# Changing a nanobody against a Clostridium immunity protein

The target is an Immunity protein 30 domain-containing protein from Clostridium.

Target sequence: MNNGVFVKNCKNMSLKLFEVMEIEFEDSTEFDRQMLAMFSFGMISAYGMEEKVAVDVVSVTTEYVLIKVFKYSKEQAKTFLKLLINSTKKEQNPTYYRIIHEGIEMYYEYAKDECDKMFDRIMKMYLAFKKK

Starting nanobody, numbered sequentially rather than by an antibody scheme: QVQLQESGGGLVQPGGSLRLSCAASGFISRNSLLSWVRQAPGEGREWVSSIVVRNGSKFYAKSVKGRFTIARDNVKNTLYLLMDSLKSDDTAVYYCAKESRPMPGEVDSWGQGTQVTVSS

This is the structural model for those sequences.
């Protein structure tokens, strides 16, 4: 797959999360942005594996999405990307690991246009997190 | 500002059933999350169940799943909690809550609460 097409599709896939939740970026909180960004990283990772995209392209694409979709500064996006990569190991951050893993599963719901399932998956994580 | 008022609490024996109501006055937008939250004596608030207005998606705490049912009547603008197979651990003040977003964050409105007591 052309890397430009991969980046464009990942940007669109990440923007879909705001549509699924029916929120505007301007009404999102930092908690919302971090939650959705972790789901996005999971989906980008699953899509990259399916399309056999190189790991460094997945990382650069994730950084681009953090800047363009989630409006992080370049330095914030680099820091958050490191956190996301480290959180692919369950022992490093079990909570973030779980959210990223839910994002991996949600890619297949996205690919089938199953927006209600995506919404419910995101809601389950919100409710688990806020109960604590 | 939406006003919420619970009713239907009372004393019930273990294994019994009860239906709580929460009447809302004012507009409930399609983006709202409606919830039941309970508080037992000397404890913090515990989330029980939520319903998303826009699509009717329902969510339950592990402790009540399979025993409690959340429902909404859009015409009456009323939220319900149907409680079956009640246990002493369900004894609490039950509150309804409204948030302006489908995902939990900040509660806009709380009801006053209704006491549920499960005792033999």
């Amino acid at each position: 797959m052309n890397n430009g097409v991969f980046v464009k599709n990942c940007k669109n896939m990440s923007l879909k999360l705001f549509e699924v939740m029916e929120i505007e970026f301007e009404d999102s909180t930092e908690f919302d942005r971090q939650m959705l960004a972790m789901f996005s990283f999971g989906m980008i990772s699953a899509y990259g594996m399916e399309e056999k995209v190189a790991v460094d392209v997945v990382s650069v694409t994730t950084e681009y999405v953090l800047i363009k979709v989630f409006k992080y500064s370049k330095e914030q996006a680099k820091t958050f990307l490191k956190l996301l990569i480290n959180s692919t190991k369950k022992e490093q951050n079990p909570t973030y690991y779980r959210i990223i893993h839910e994002g991996i599963e949600m890619y297949y719901e996205y690919a089938k246009d199953e927006c209600d399932k995506m919404f419910d998956r995101i809601m389950k994580m919100y409710l688990a997190f806020k109960k604590k | 500002q939406v006003q919420l008022q619970e009713s239907g609490g009372g004393l019930v024996q273990p294994g019994g059933s009860l239906r709580l109501s929460c009447a809302a006055s004012g507009f409930i937008s399609r983006n709202s999350l409606l919830s039941w939250v309970r508080q037992a004596p000397g404890e913090g608030r515990e989330w029980v169940s939520s319903i998303v207005v826009r699509n009717g998606s329902k969510f339950y705490a592990k402790s009540v799943k399979g025993r409690f049912t959340i429902a909404r009547d859009n015409v009456k603008n009323t939220l319900y909690l149907l409680m079956d197979s009640l246990k002493s651990d369900d004894t609490a003040v039950y509150y309804c809550a409204k948030e302006s977003r489908p995902m939990p964050g900040e509660v806009d409105s709380w009801g006053q609460g209704t006491q549920v007591t499960v005792s033999s």

Every structure and outcome here is a computed prediction, not a laboratory measurement.

## Round 1

Does predicted binding rise after the binder changes R30->K, S50->A, S57->G and P104->A?

Result: No, it falls. In CDR1, K30 only grazes target E22, where R30 makes a salt bridge. In CDR2, A50 loses a light touch on target L127, and G57 loses the hydrogen bond to target D120. In CDR3, A104 gives up proline's packing against target M123, Y126, L127 and K130.

The binder shifts and finds other contacts, but no single change can be blamed for the net loss. The starting design remains the parent sequence.

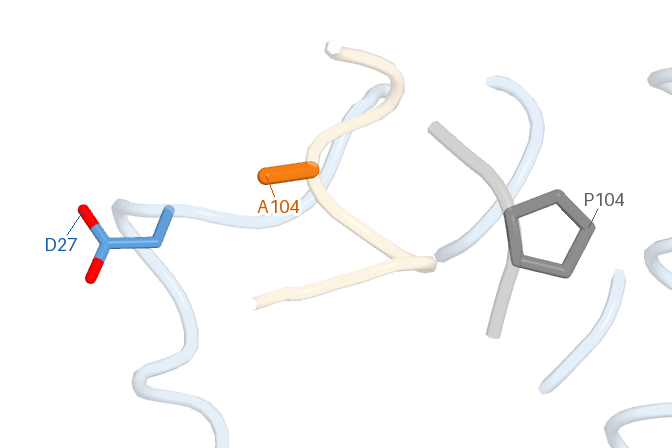
P104->A near target D27, with the old binder laid onto the new pose, the old side chain in gray, the new one in orange and the target in blue. Throughout, dashed lines are the polar contacts of just the one model drawn; only those that persist from model to model count as bonds in the text.

## Round 2

Should V52->A be considered a predicted gain-of-binding change?

Result: Yes, it gains binding in the model. Both side chains at this CDR2 position rest against target F119. With alanine, binder L33 also packs against target M123, and binder M103 against target D32. The smaller side chain may let the surrounding loops settle closer. A52 joins the parent sequence.

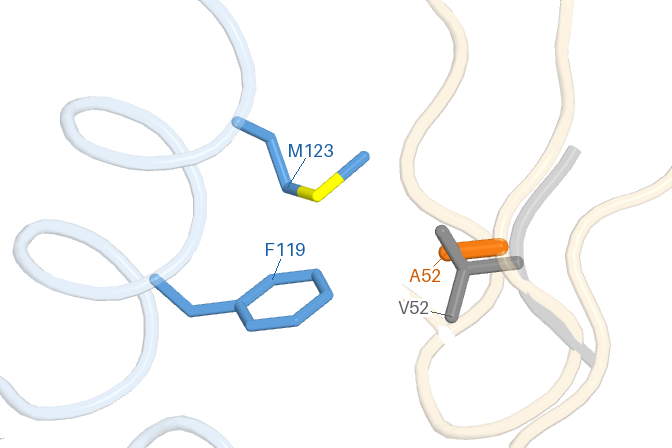
V52->A beside target F119 and M123.

## Round 3

Does S57->R favor predicted binding or disfavor it?

Result: It strongly disfavors it. This CDR2 serine hydrogen-bonds to target D120. Arginine makes a salt bridge there and lies against target F119, while binder N55 loses its own contact with that ring. The long side chain may displace its neighbor, a cost that an attractive charge pair need not repay.

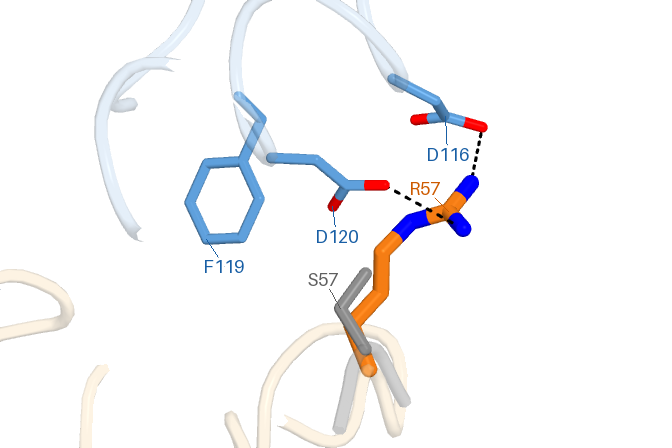
S57->R with target D116, F119 and D120.

## Round 4

Is F59->N a gain or a loss for modelled binding?

Result: A loss. In CDR2, F59 spans target D120, M123 and L127 along a helix, whereas asparagine reaches only the leucine. A small polar amide probably covers this largely hydrophobic patch less well than a phenyl ring.

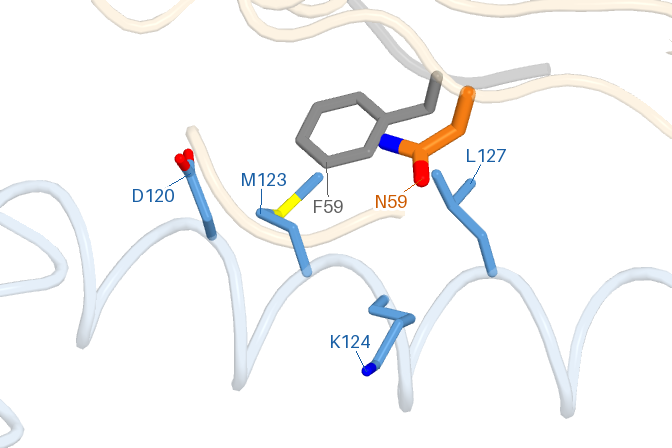
F59->N with target D120, M123, K124 and L127.

## Round 5

Are N55->S and E99->R together expected to improve binding or spoil it?

Result: They are expected to spoil it badly. In the parent sequence, N55 in CDR2 touches target F119, and E99 in CDR3 forms a salt bridge with target K130. The variant cannot be placed reliably on the target. Arginine might repel that lysine, but the effects of the two changes cannot be separated.

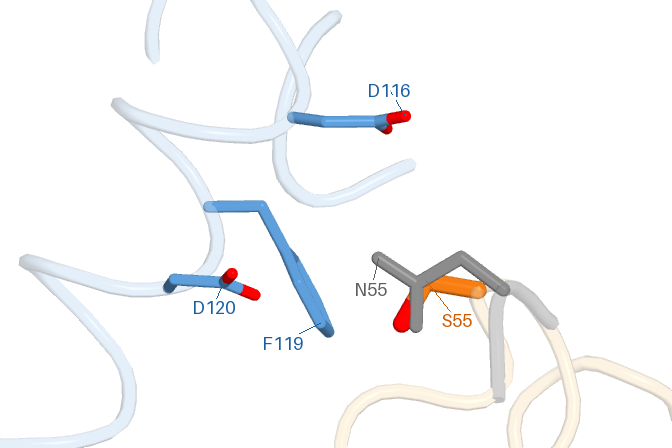
N55->S near target D116, F119 and D120, with the variant laid onto the earlier design's pose.

## Round 6

Does computed binding rise after L33->F and E99->A?

Result: No, it falls sharply. L33 in CDR1 normally rests on target M123, and phenylalanine may be too bulky there. Alanine at binder position 99 cannot keep the salt bridge to target K130. No dependable binding arrangement emerges, so both explanations remain tentative.

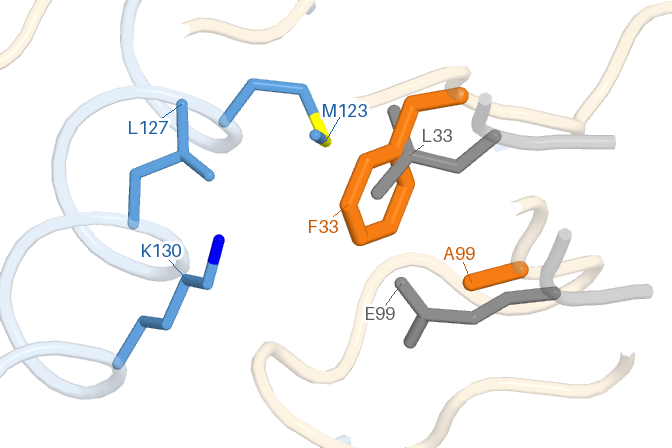
L33->F and E99->A with target M123, L127 and K130.

## Round 7

Should E99->L alone count as a predicted gain?

Result: No, it is a large predicted loss. Leucine forfeits the salt bridge to target K130 and finds no stable partner. Further along CDR3, M103 loses target I23 and P104 loses target K130. In this parent sequence, the glutamate may help hold the loop in place.

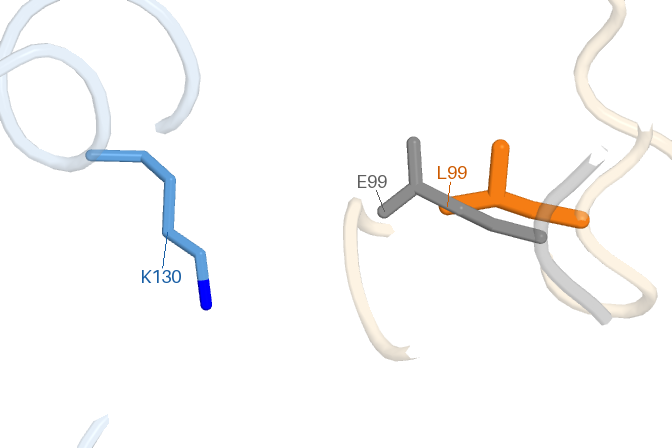
E99->L beside target K130.

## Round 8

Do A52->V, K58->T, P104->S and G105->D favor modelled binding or disfavor it?

Result: They disfavor it heavily. Binder V52 still touches target F119 but undoes round 2, and position 58 has no lasting contact either way. In CDR3, S104 trades proline's broad packing for backbone hydrogen bonds to target Y126 and K130, while D105 merely brushes that tyrosine. Binder M103 also loses target I23. Reduced packing and the reversal may both contribute.

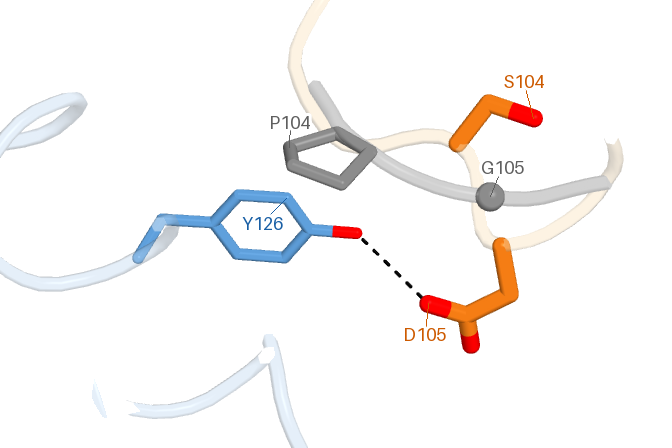
P104->S and G105->D near target Y126, with the old binder laid onto the new pose.

## Round 9

Is the pair M103->L and P104->Q a gain or a loss for predicted binding?

Result: A gain. Binder residue 103 leaves target M21 and I23 for M35 and L36, keeps target D32 and Y126, and adds a backbone-to-backbone hydrogen bond with target T29. Binder Q104 lies against target I23 and D27 instead of proline's former partners.

Binder L33 and S50 now pack against target L127, although binder R101 loses its salt bridge to target D32 and binder P102 leaves target F119. CDR3 seems to find a better overall fit, for which neither change can be credited alone. Both enter the parent sequence.

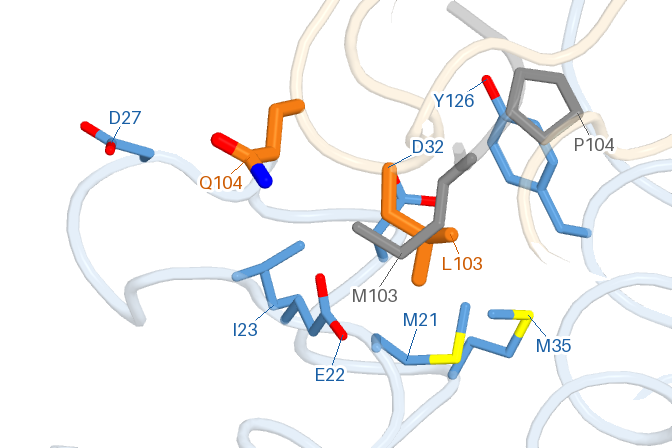
M103->L and P104->Q among target M21, I23, D27, D32, M35 and Y126.

## Round 10

Are N31->T, S32->D, Q104->S and G105->D predicted to improve binding or spoil it?

Result: They spoil it severely in the model. The CDR1 changes at 31 and 32 make little direct difference to contacts. Binder S104 exchanges packing against target I23 and D27 for a backbone hydrogen bond to target Y126, and binder D105 forms a salt bridge with target K130. Binder L33 and S50 lose target L127. The new polar contacts apparently fail to offset the lost packing.

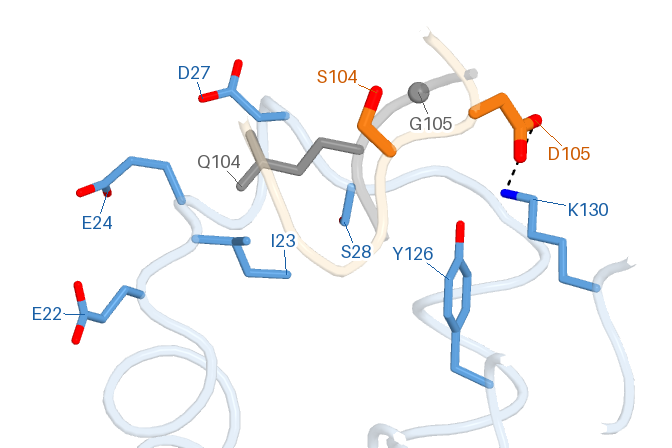
Q104->S and G105->D with target I23, D27, Y126 and K130.

## Round 11

Does predicted binding rise after R54->M and F59->E?

Result: No, it drops steeply. In CDR2, R54 bonds to the backbone of target V20, pairs with target E22 and leans on target F119. Methionine cannot reproduce those polar contacts, and E59 would put negative charge near target D120. The variant has no trustworthy placement, and either change could be responsible.

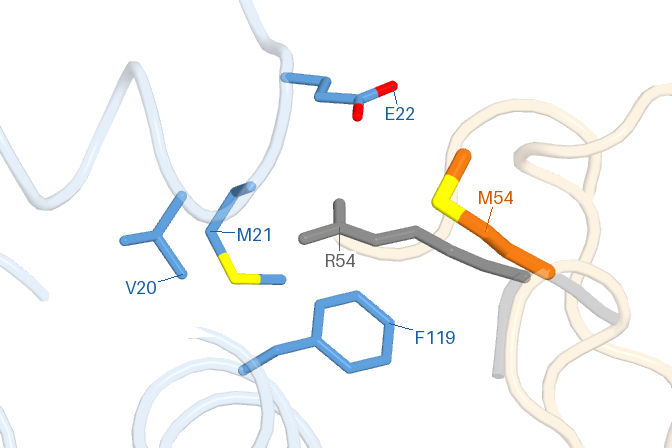
R54->M near target V20, M21, E22 and F119, with the variant laid onto the earlier design's pose.

## Round 12

Should F59->L be considered a gain for computed binding?

Result: No, it is a large loss. Binder F59 covers target D120, M123, K124 and L127, and with leucine the complex becomes uncertain. Hydrophobicity alone seems insufficient here, so the ring's breadth and flatness probably matter.

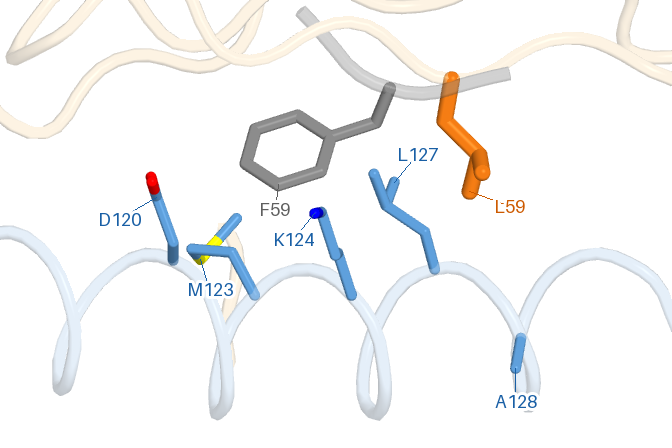
F59->L with target D120, M123, K124 and L127.

## Round 13

Do F59->Y and P102->G favor predicted binding or disfavor it?

Result: They strongly disfavor it. Tyrosine adds a hydroxyl to the ring lying on the target helix. Glycine removes a CDR3 proline that contacts target M123 and Y126, and may loosen the loop. No convincing complex is predicted, but this pair cannot tell us how tyrosine would fare alone.

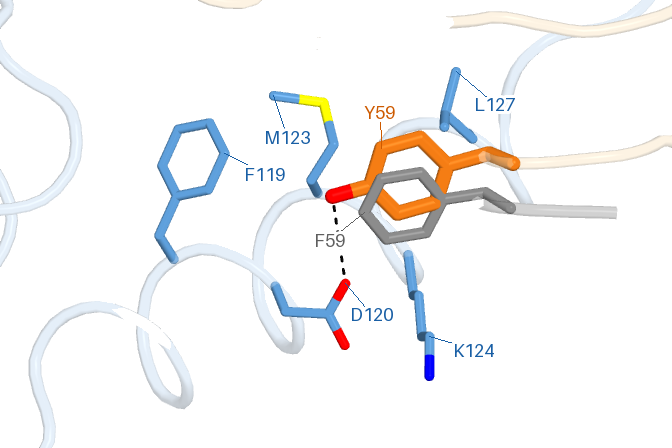
F59->Y with target F119, D120, M123, K124 and L127.

## Round 14

Is E99->Y a gain or a loss for modelled binding?

Result: A large loss. Binder E99 forms a salt bridge with target K130 and both packs against and hydrogen-bonds to target Y126. Tyrosine offers only a hydrogen bond to the lysine. Other CDR3 contacts rearrange, and binder L33 and S50 lose target L127. In this sequence, the bulky neutral ring may disturb how the loop sits.

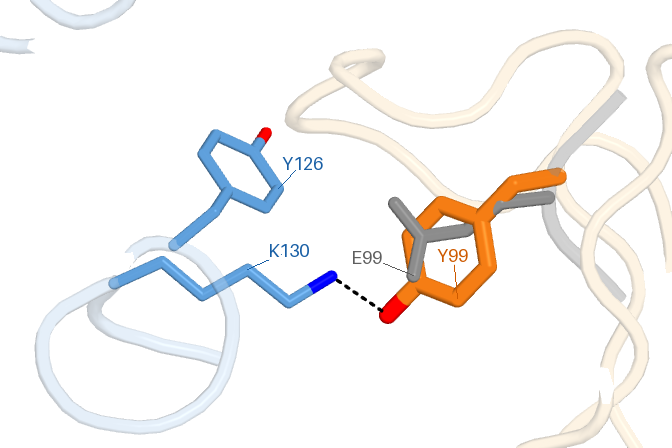
E99->Y beside target Y126 and K130.

## Round 15

Are S50->Y and N55->Y expected to improve binding or spoil it?

Result: They are expected to spoil it greatly. In CDR2, S50 sits against target L127, while N55 touches target F119 and hydrogen-bonds to target D120. Large rings may not fit where these compact residues do, although the variant's position is too uncertain to confirm crowding.

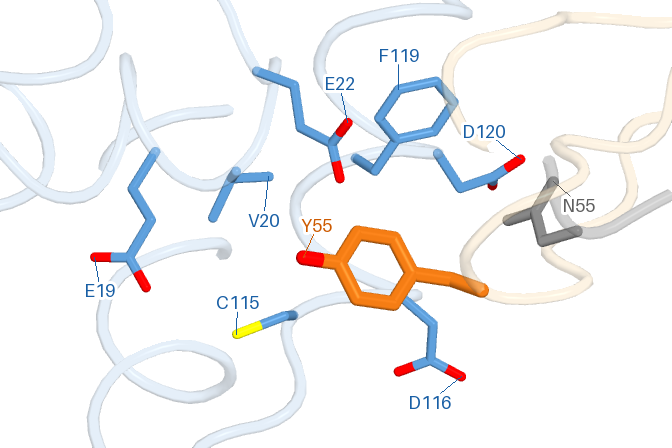
N55->Y near target V20, E22, D116, F119 and D120.

## Round 16

Does computed binding rise after N31->L, E99->Y, L103->M and G105->D?

Result: Yes, it rises. In CDR1, L31 packs against target E22, which asparagine only grazes. Binder M103 regains target M21 and keeps target D32, L36 and Y126, while giving up target T29 and M35. Binder Y99 only brushes target K130, and D105 stays as peripheral as the glycine it replaces.

Elsewhere, binder P102 gains target F119 and the backbone of binder Q104 bonds to target Y126. Against that, binder L33 and S50 lose target L127, and binder K65 approaches the like-charged target K124.

E99->Y is harmful alone in round 14, so its companions appear to compensate for it or alter its effect. The contacts do not reveal which matters most. All four changes enter the parent sequence.

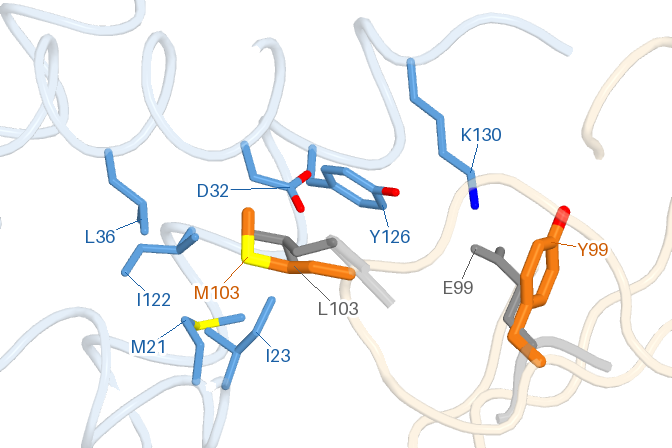
L103->M and E99->Y among target M21, D32, L36, Y126 and K130.

## Round 17

Should Y99->N, P102->V, M103->L and Q104->S count as a predicted gain?

Result: No, they lose predicted binding. Within CDR3, N99 scarcely reaches target K131, and V102 retains target F119 and M123. Binder L103 swaps target L36 for I23 and adds a backbone hydrogen bond to target Y126. Binder S104 loses the backbone hydrogen bonds to target Y126 and K130, although binder D105 gains a salt bridge to that lysine. These mixed exchanges do not clearly explain the loss, and the parent sequence stands.

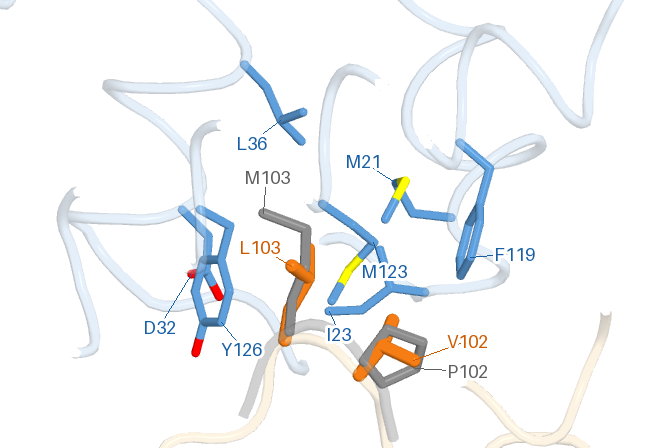
M103->L and P102->V among target M21, I23, D32, L36, F119, M123 and Y126.

## The resulting design

The best design comes from round 16 and is predicted to bind far better than the start. It carries N31->L, V52->A, E99->Y, P104->Q and G105->D, with methionine restored at 103.

Final sequence: QVQLQESGGGLVQPGGSLRLSCAASGFISRLSLLSWVRQAPGEGREWVSSIAVRNGSKFYAKSVKGRFTIARDNVKNTLYLLMDSLKSDDTAVYYCAKYSRPMQDEVDSWGQGTQVTVSS

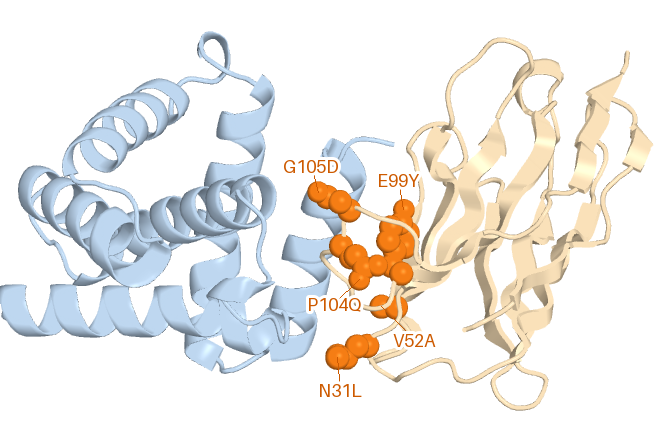
The whole final complex, with the target in pale blue, the binder in pale orange and side chains that differ from the start as orange spheres.

## What this target wants from a binder

The predictions favor close packing along the target helix bearing F119, M123 and L127. Binder F59 is the clearest preference, since both asparagine and leucine do worse there. Alanine is preferred to valine at binder position 52, and compact, polar N55 and S57 supply hydrogen bonds to target D120. Binder L33, W47 and P102 complete the hydrophobic cover.

Around target E22, the favored design keeps salt bridges from binder R30 and R54 and adds packing from L31, though none of these is tested alone. In CDR3, it uses a hydrophobic side chain at 103 against target M21, L36 and Y126, and glutamine at 104, whose backbone bonds to target Y126 and K130. Binder position 99 depends on context: glutamate beats both single replacements, yet tyrosine is accommodated alongside other changes.

The predictions argue against arginine at binder position 57 and, less directly, against large rings at 33, 50 and 55 or serine at 104, all seen only in combinations. They also discourage giving up packing for a new salt bridge, since several variants gain one and still do worse.